# A helical minibinder against a DUF6231 family protein

The target was a DUF6231 family protein from Plasticicumulans sp., or possibly one domain of it.

Target sequence: MPISPIDLPAGACGPFANECSDWLRACAPGRLLLLGDAGGLTLPPGTEVDARADASALAADARYDAVLIRGLPELLDRRAGAALLARARDRLAPECLAVLPRPCWDEGAVLGLGYTLRARAPAALLGHFAIASYKSVPDWFNSKFWAHPERWQP

The site combined an aromatic patch (W140, F141, F145, W146, W152), a middle region around L111, G112 and Y134, and a basic flank carrying R78, R79 and R89. The binder had 83 residues in three helices.

Starting binder sequence: SLKERLKKVVEKLNEVLSSLKGLSAEEKEDIKAFKNRVIQAIAQYIDELSFEKLIEVIKEIAKNYLPEKYAKIIIEVLDSFLQ

Folding the sequences together gives this model.
């Protein structure tokens, strides 16, 4: 059963600071990429943190155990935010957590990202991706309908 | 069935997307990203969401990944399945 998202009040110390800190503790990543706002976070001992104001200087092959994305201007635009969050999910880490500001992002938009909704607050949503939750594409969907036969493997 | 209804949706979307002309390299990558996300969303949600909810998710994927001019076309097509 999926865990229901937690409703949080407006004005909490930085959106989801406690929830992000709890995730970091549970994940206990060896290497963390922290993109954007680090305010109010409690980092687990032993975590090597790569903290950056934005993603612009990341090497194309950069890899981490977890990525936390918070407070970036890209998150105020659906296209730019979706591209960043896809990069995080697909290339940067097997564990991703993102603070997604409202009203740019609503619950449907989070589902459209392929992230799950972990928490809600009046100003933002907390989206989570873990590679372990990834599901195989059904065989019936791999057929002719999507026009990429060279990418389909039975 | 839900599977058969979704196959018709995907077939129609592929038809519409294949008809677009003069696409830039960036726009082609946007369409590829959109298609990949639709596949994964169906895999993720087919056992949890109704057809109507899945259509709403695909509309959000269009907004996330396609330029506005193409997202509008895709959304109109998707709305026709909700009639």
């Amino acid at each position: 059963m999926p865990i229901s998202p937690i409703d949080l009040p407006a004005g909490a110390c930085g959106p989801f600071a406690n929830e992000c800190s709890d995730w970091l503790r549970a994940c206990a990543p060896g290497r963390l990429l922290l993109l954007g706002d680090a305010g109010g976070l409690t980092l687990p001992p032993g975590t090597e943190v790569d903290a950056r104001a934005d993603a612009s200087a990341l090497a194309a092959d950069a890899r981490y155990d977890a990525v936390l994305i918070r407070g970036l201007p890209e998150l105020l635009d659906r296209r730019a935010g979706a591209a960043l969050l896809a990069r995080a999910r697909d290339r940067l880490a097997p564990e991703c957590l993102a603070v997604l500001p409202r009203p740019c992002w609503d619950e449907g938009a989070v589902l459209g990202l392929g992230y799950t909704l972990r928490a809600r607050a009046p100003a933002a949503l907390l989206g989570h991706f873990a590679i372990a939750s990834y599901k195989s594409v059904p065989d019936w969907f791999n057929s002719k309908f999507w026009a990429h036969p060279e990418r389909w493997q039975p | 069935s839900l599977k058969e209804r979704l196959k018709k949706v995907v077939e129609k979307l592929n038809e519409v997307l294949s008809s677009l002309k003069g696409l830039s390299a960036e726009e082609k990558e946007d369409i590829k990203a959109f298609k990949n996300r639709v596949i994964q969303a169906i895999a993720q949600y087919i056992d949890e969401l109704s057809f109507e909810k899945l259509i709403e998710v695909i509309k959000e994927i269009a907004k996330n990944y396609l330029p506005e001019k193409y997202a509008k076309i895709i959304i109109e097509v998707l709305d026709s399945f909700l009639q």

Structures and outcomes alike were computed, so every statement about binding is a prediction from a modeled interface. Each variant was made from the running best, initially the starting design, and compared with it.

## Polar contacts and the aromatic patch

The variant with Q40->M and N64->L was expected to be a weaker binder. Q40, in helix 2, had hydrogen-bonded to target Y134, and N64, in helix 3, to target R78. Neither greasy replacement could keep those bonds, a plausible cost, though the variant could not be placed reliably.

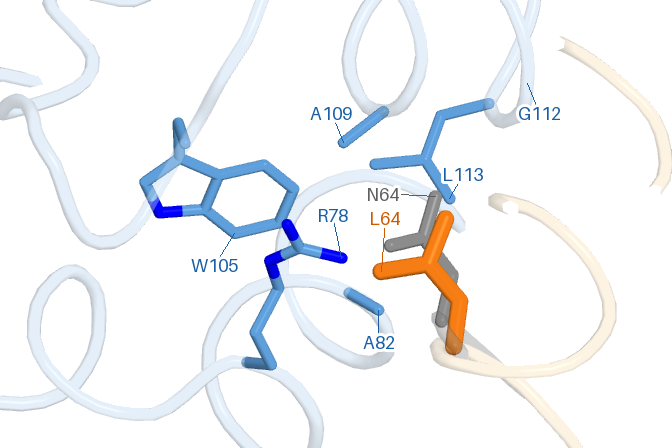
N64->L near target R78 and A82, with the old side chain gray, the new one orange and target residues blue. Throughout, dashed lines are the polar contacts of just the one model drawn; some don't hold up in repeat predictions, and the text doesn't count them.

K7->L, E11->L and N36->P together were expected to reduce affinity sharply. K7, in helix 1, had lain against target W140, while the other two had no steady partner. The docking became uncertain, perhaps because proline, lacking a backbone NH, disrupted helix 2.

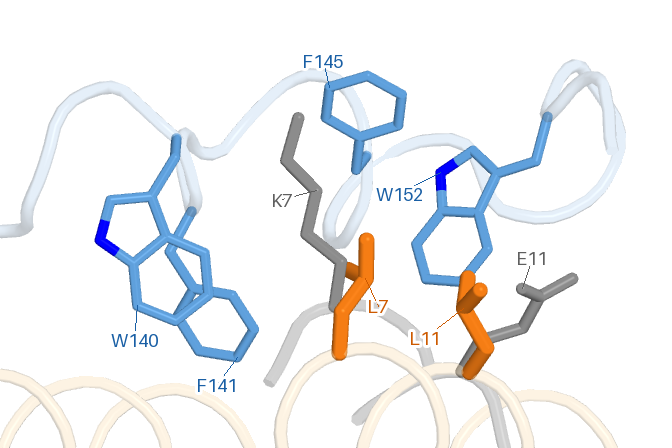
K7->L and E11->L beside target W140, F141 and F145.

A much weaker binder was expected from K32->A, Q44->Y and Y65->H. In helix 2, K32 had no stable contact and Q44 only grazed target G114, T116 and K135. Y65, in helix 3, had rested on target A82. These modest contacts did not explain so large a loss.

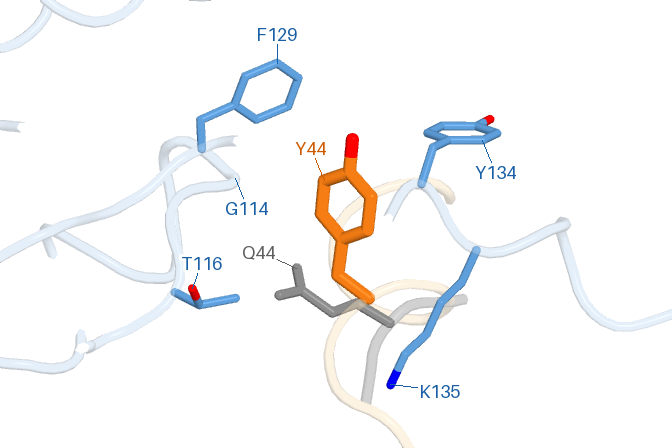
Q44->Y near target G114, T116, Y134 and K135.

## The middle of the site

Combining V57->Y, I61->T and K63->E was expected to reduce affinity greatly. V57 and I61 formed a hydrophobic face of helix 3 against target L111 and G112, with K63 peripheral. No dependable complex emerged; tyrosine may have crowded that close fit, and threonine offered less nonpolar surface.

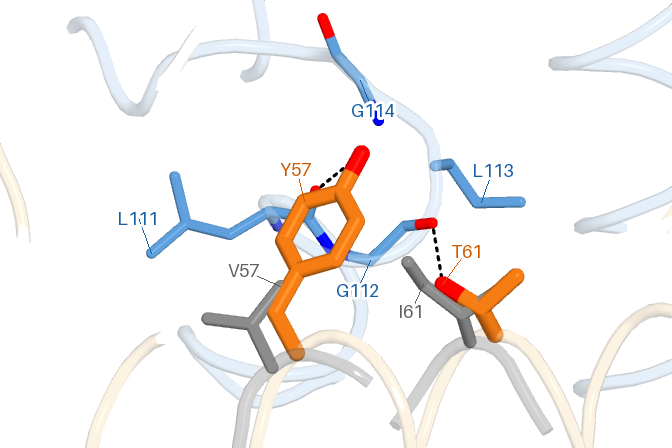
V57->Y and I61->T facing target L111 and G112.

With V10->A, Y45->R and E48->F, the design was expected to be a far weaker binder. V10 had touched target F141 and W146, and loop residue E48 had skimmed target K135. Y45, in helix 2, both covered target L111 and hydrogen-bonded to its backbone. Trimming the valine and exchanging the ring for a flexible cation probably sacrificed packing.

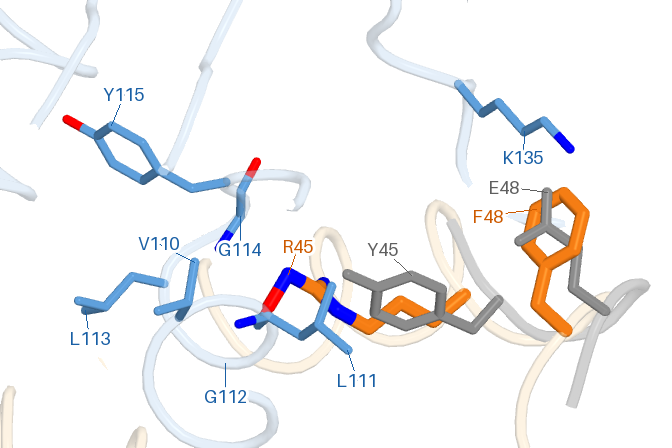
Y45->R and E48->F near target L111, Y115 and K135.

The set N14->Q, I39->Q and Q40->H was expected to reduce affinity severely. N14 had sat against target F145 and W146, and Q40 against target Y134. I39 reached from helix 2 among target V137, F141, W146 and W152. The arrangement was unresolved, but a polar amide seemed poorly suited to those hydrophobic surroundings.

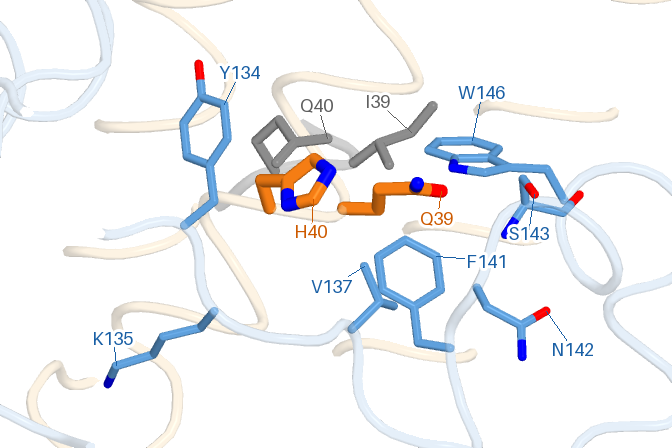
I39->Q and Q40->H among target Y134, V137, F141 and W146.

K3->M, E11->V and Q40->V were also expected to give a much weaker binder. K3 had leaned on target W140, and E11 had no lasting contact. Valine at 40 could not hydrogen-bond to target Y134, and β-branched residues favor helices poorly, so either new valine might have contributed.

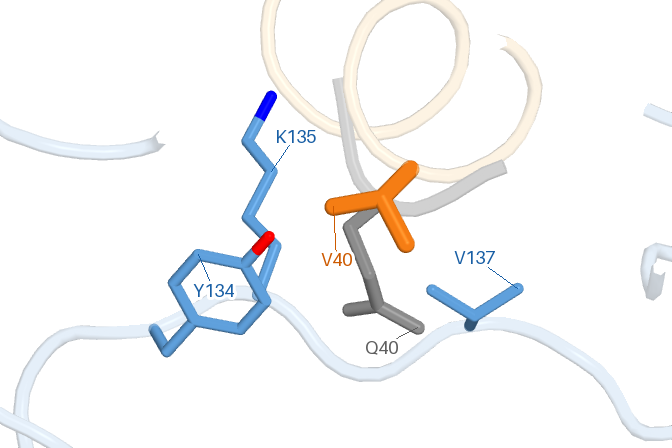
Q40->V beside target Y134, K135 and V137.

## The tryptophans and the basic flank

The variant carrying K3->E, K35->L and Y65->E was expected to be a stronger binder, and became the running best. E3 still lay against target W140 and added a hydrogen bond to it. In helix 2, K35 had touched target W146, whereas L35 also reached W152, a natural setting for a hydrophobic side chain. E65 gave up target A82 and only brushed R89, though its charge may have suited that flank.

Elsewhere, binder Q44 gained a backbone hydrogen bond with target K135, and binder N64 moved onto target L113. The bonds from Q40 to target Y134 and from N64 to target R78 disappeared, so neither seemed essential. No replacement could be credited alone.

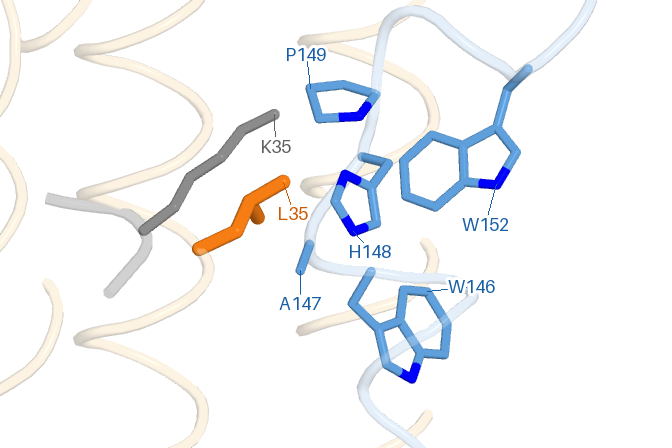
K35->L next to target W146 and W152.

E3->K, I58->M and N64->L were expected to reduce affinity substantially. The reversion removed the glutamate bonded to target W140, while I58 had no regular target contact. Leucine might have suited N64's neighbor, target L113, yet this variant, like the earlier one containing it, found no convincing pose.

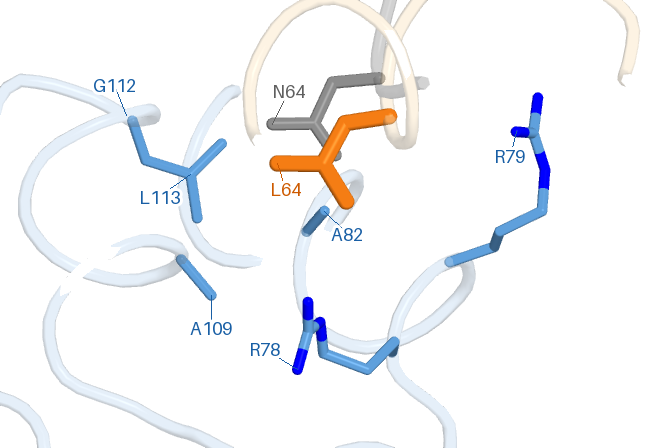
N64->L near target R78, A82 and L113.

A far weaker binder was expected when E3->R, Q40->E and E60->D were combined. E3 had bonded to target W140, and Q40 had rested on target Y134. E60, in helix 3, formed a salt bridge with target R78 despite lying near target D106. Aspartate kept the charge but may have lacked the reach.

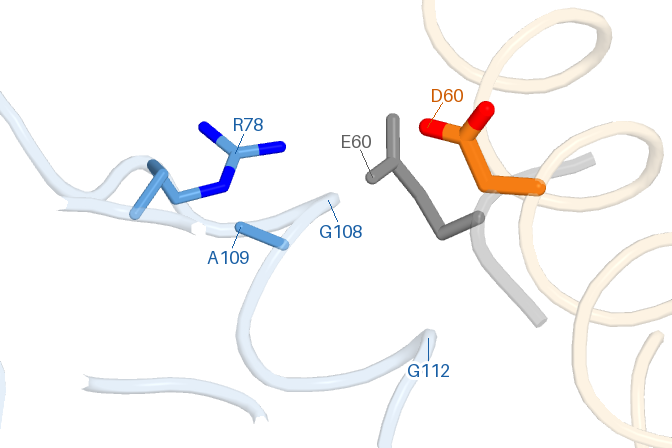
E60->D opposite target R78, G108 and A109.

S18->K, L35->V and E65->H were expected to reduce affinity markedly. S18, in helix 1, and E65 had made only glancing contact with target W152 and R89, respectively. With no firm model of the complex, one inference was that valine was too short to span target W146 and W152 as leucine had.

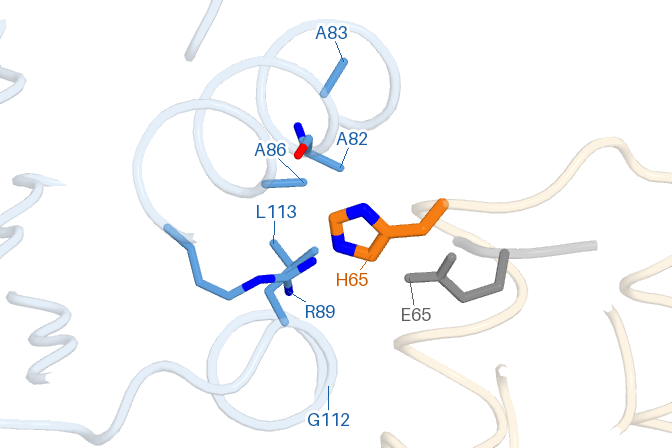
E65->H near target A82, A86 and R89, with the variant laid onto the earlier design's pose.

Together, Q40->L, Y45->V and E60->Q were expected to yield a much weaker binder. Q40 had contacted target Y134. Valine lacked the hydroxyl with which Y45 bonded to the backbone of target L111 and Y115, and glutamine could not sustain the salt bridge to target R78. Either loss could have mattered.

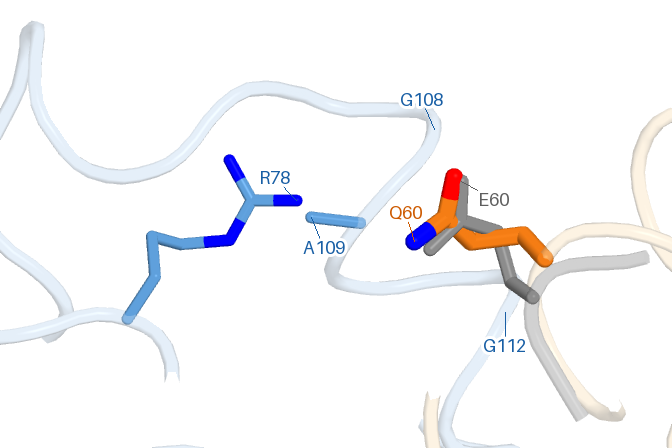
E60->Q opposite target R78, G108 and A109.

## Helix 2 and the region around target Y134

I31->P, R37->K and I46->K were expected to reduce affinity steeply. I31 had no consistent target partner, and loop residue I46 lay at the edge of target W140. Lysine at 37 preserved an awkward positive charge near target R89. Proline may again have distorted helix 2, although the modeling left this unsettled.

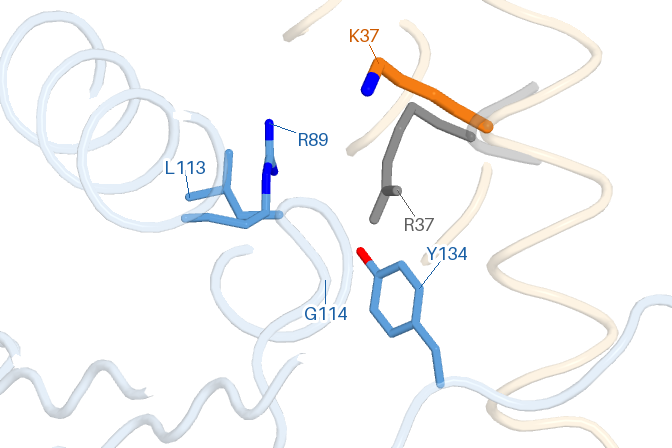
R37->K near target R89, L113 and Y134.

E3->L, S18->R and Q44->D were expected to enhance affinity, and this variant became the running best. L3 lost the hydrogen bond to target W140 but kept the packing. R18 lay against target W152, which serine had scarcely reached; arginine's flat, charged end suits an indole ring. D44 retained glutamine's contact with target Y134 and its backbone bond to target K135. It packed less on K135 but added a hydrogen bond to that residue's backbone, as did binder Q40. The gain belonged to the combination.

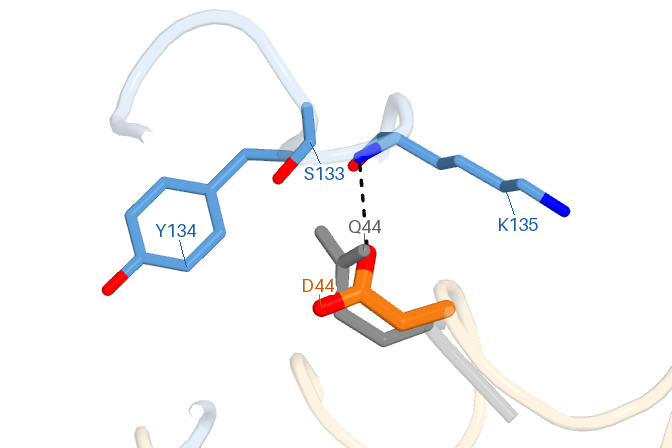
Q44->D beside target S133, Y134 and K135.

The pair A43->L and E65->R was expected to make a far weaker binder. A43, in helix 2, had fitted against target V137, where leucine may have been too bulky. Arginine at 65 put positive charge near target R89. Neither explanation could be checked against a trustworthy pose.

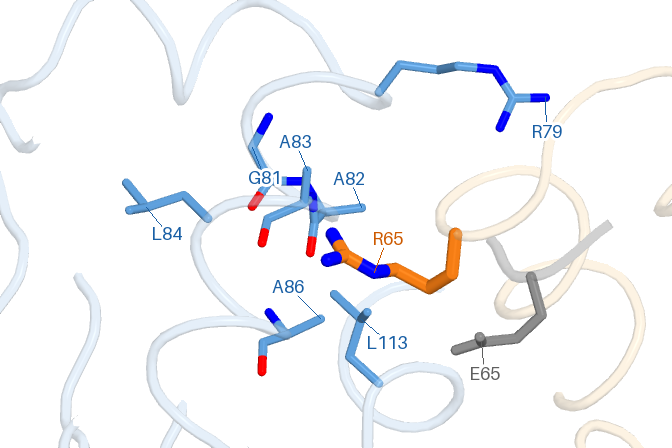
E65->R near target R79, A82 and A86, with the variant laid onto the earlier design's pose.

R18->K with R37->N was expected to reduce affinity considerably. Lysine lacked arginine's flat group for covering target W152. Despite its charge, R37 had by then packed against target R89 and hydrogen-bonded to target Y134. Asparagine removed the repulsion but may have lost those contacts without compensation.

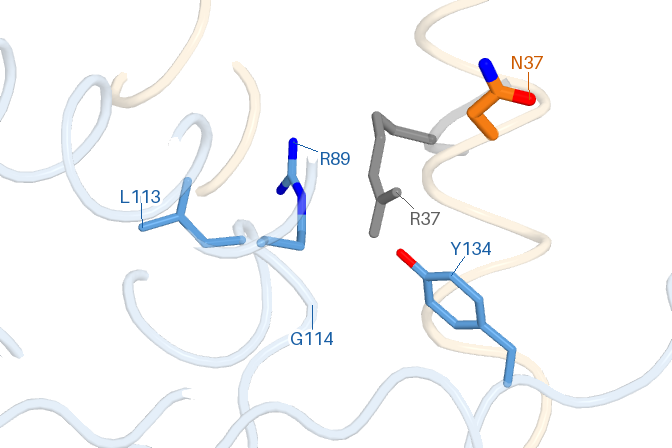
R37->N near target R89 and Y134, with the variant laid onto the earlier design's pose.

The variant with R37->T and Q40->W was expected to be a stronger binder, and took over as the running best. T37 gave up the bond to target Y134, but hydrogen-bonded to target R89 instead of opposing its charge, and touched target L113. Q40 had contacted target Y134 and the K135 backbone; W40 nestled among target R89, G114, F129, I131, Y134 and F141. Its broad ring plausibly filled space that the smaller residues tried there could not, although none of those had been paired with T37.

The binder also shifted. Its V10 reached target W140, and its E29 formed a salt bridge with target R91, though its K32 approached that same positive charge. Binder I39 left target V137, and binder D44 lost its bonds to target K135.

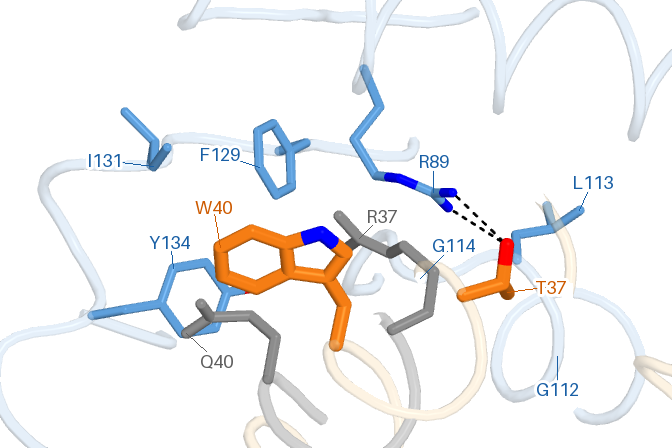
Q40->W and R37->T among target R89, L113, F129, I131 and Y134.

A33->L, D44->S and N64->Q were expected to reduce affinity heavily. A33 had only skirted target A86, R89 and D90, and N64 was similarly marginal near target R78. D44 had packed against target T116 and Y134 and hydrogen-bonded to the latter. Serine may have been too short to preserve this, but the complex was too uncertain to tell.

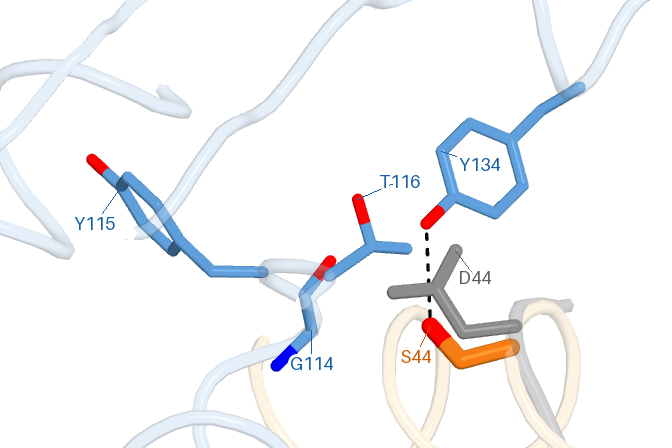
D44->S near target T116 and Y134.

## The assembled interface

The best design overall carried K3->L, S18->R, K35->L, R37->T, Q40->W, Q44->D and Y65->E relative to the start. It was expected to be a far stronger binder, and its interface was modeled with confidence.

Final binder sequence: SLLERLKKVVEKLNEVLRSLKGLSAEEKEDIKAFLNTVIWAIADYIDELSFEKLIEVIKEIAKNELPEKYAKIIIEVLDSFLQ

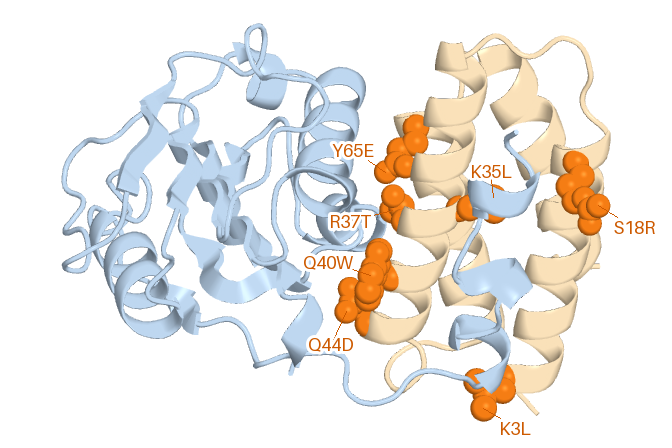
The whole final complex, with the target pale blue, the binder pale orange and side chains that differ from the start as orange spheres.

## What the target wanted

The predictions favored hydrophobic coverage of the target's aromatic patch by binder V10, I31, L35, I39 and I42, bordered by K7, N14 and R18. In the middle, they favored a large aromatic at binder 40 beside a small polar residue at 37, with compact A43 against target Y134. Binder V57 and I61 supplied close nonpolar packing on target L111 and G112.

The favored polar anchors were binder Y45 for the target backbone, D44 for target Y134, N36 for target D90, and glutamates at 29 and 60 for target R91 and R78. Binder L3 and E65 had no clear final contacts, so their value was less certain.

The predictions argued against proline in helix 2, polar or smaller residues on the hydrophobic face, added positive charge facing target R89, and shortening or neutralizing binder E60. Because every variant combined replacements, these preferences remained inferences about individual positions.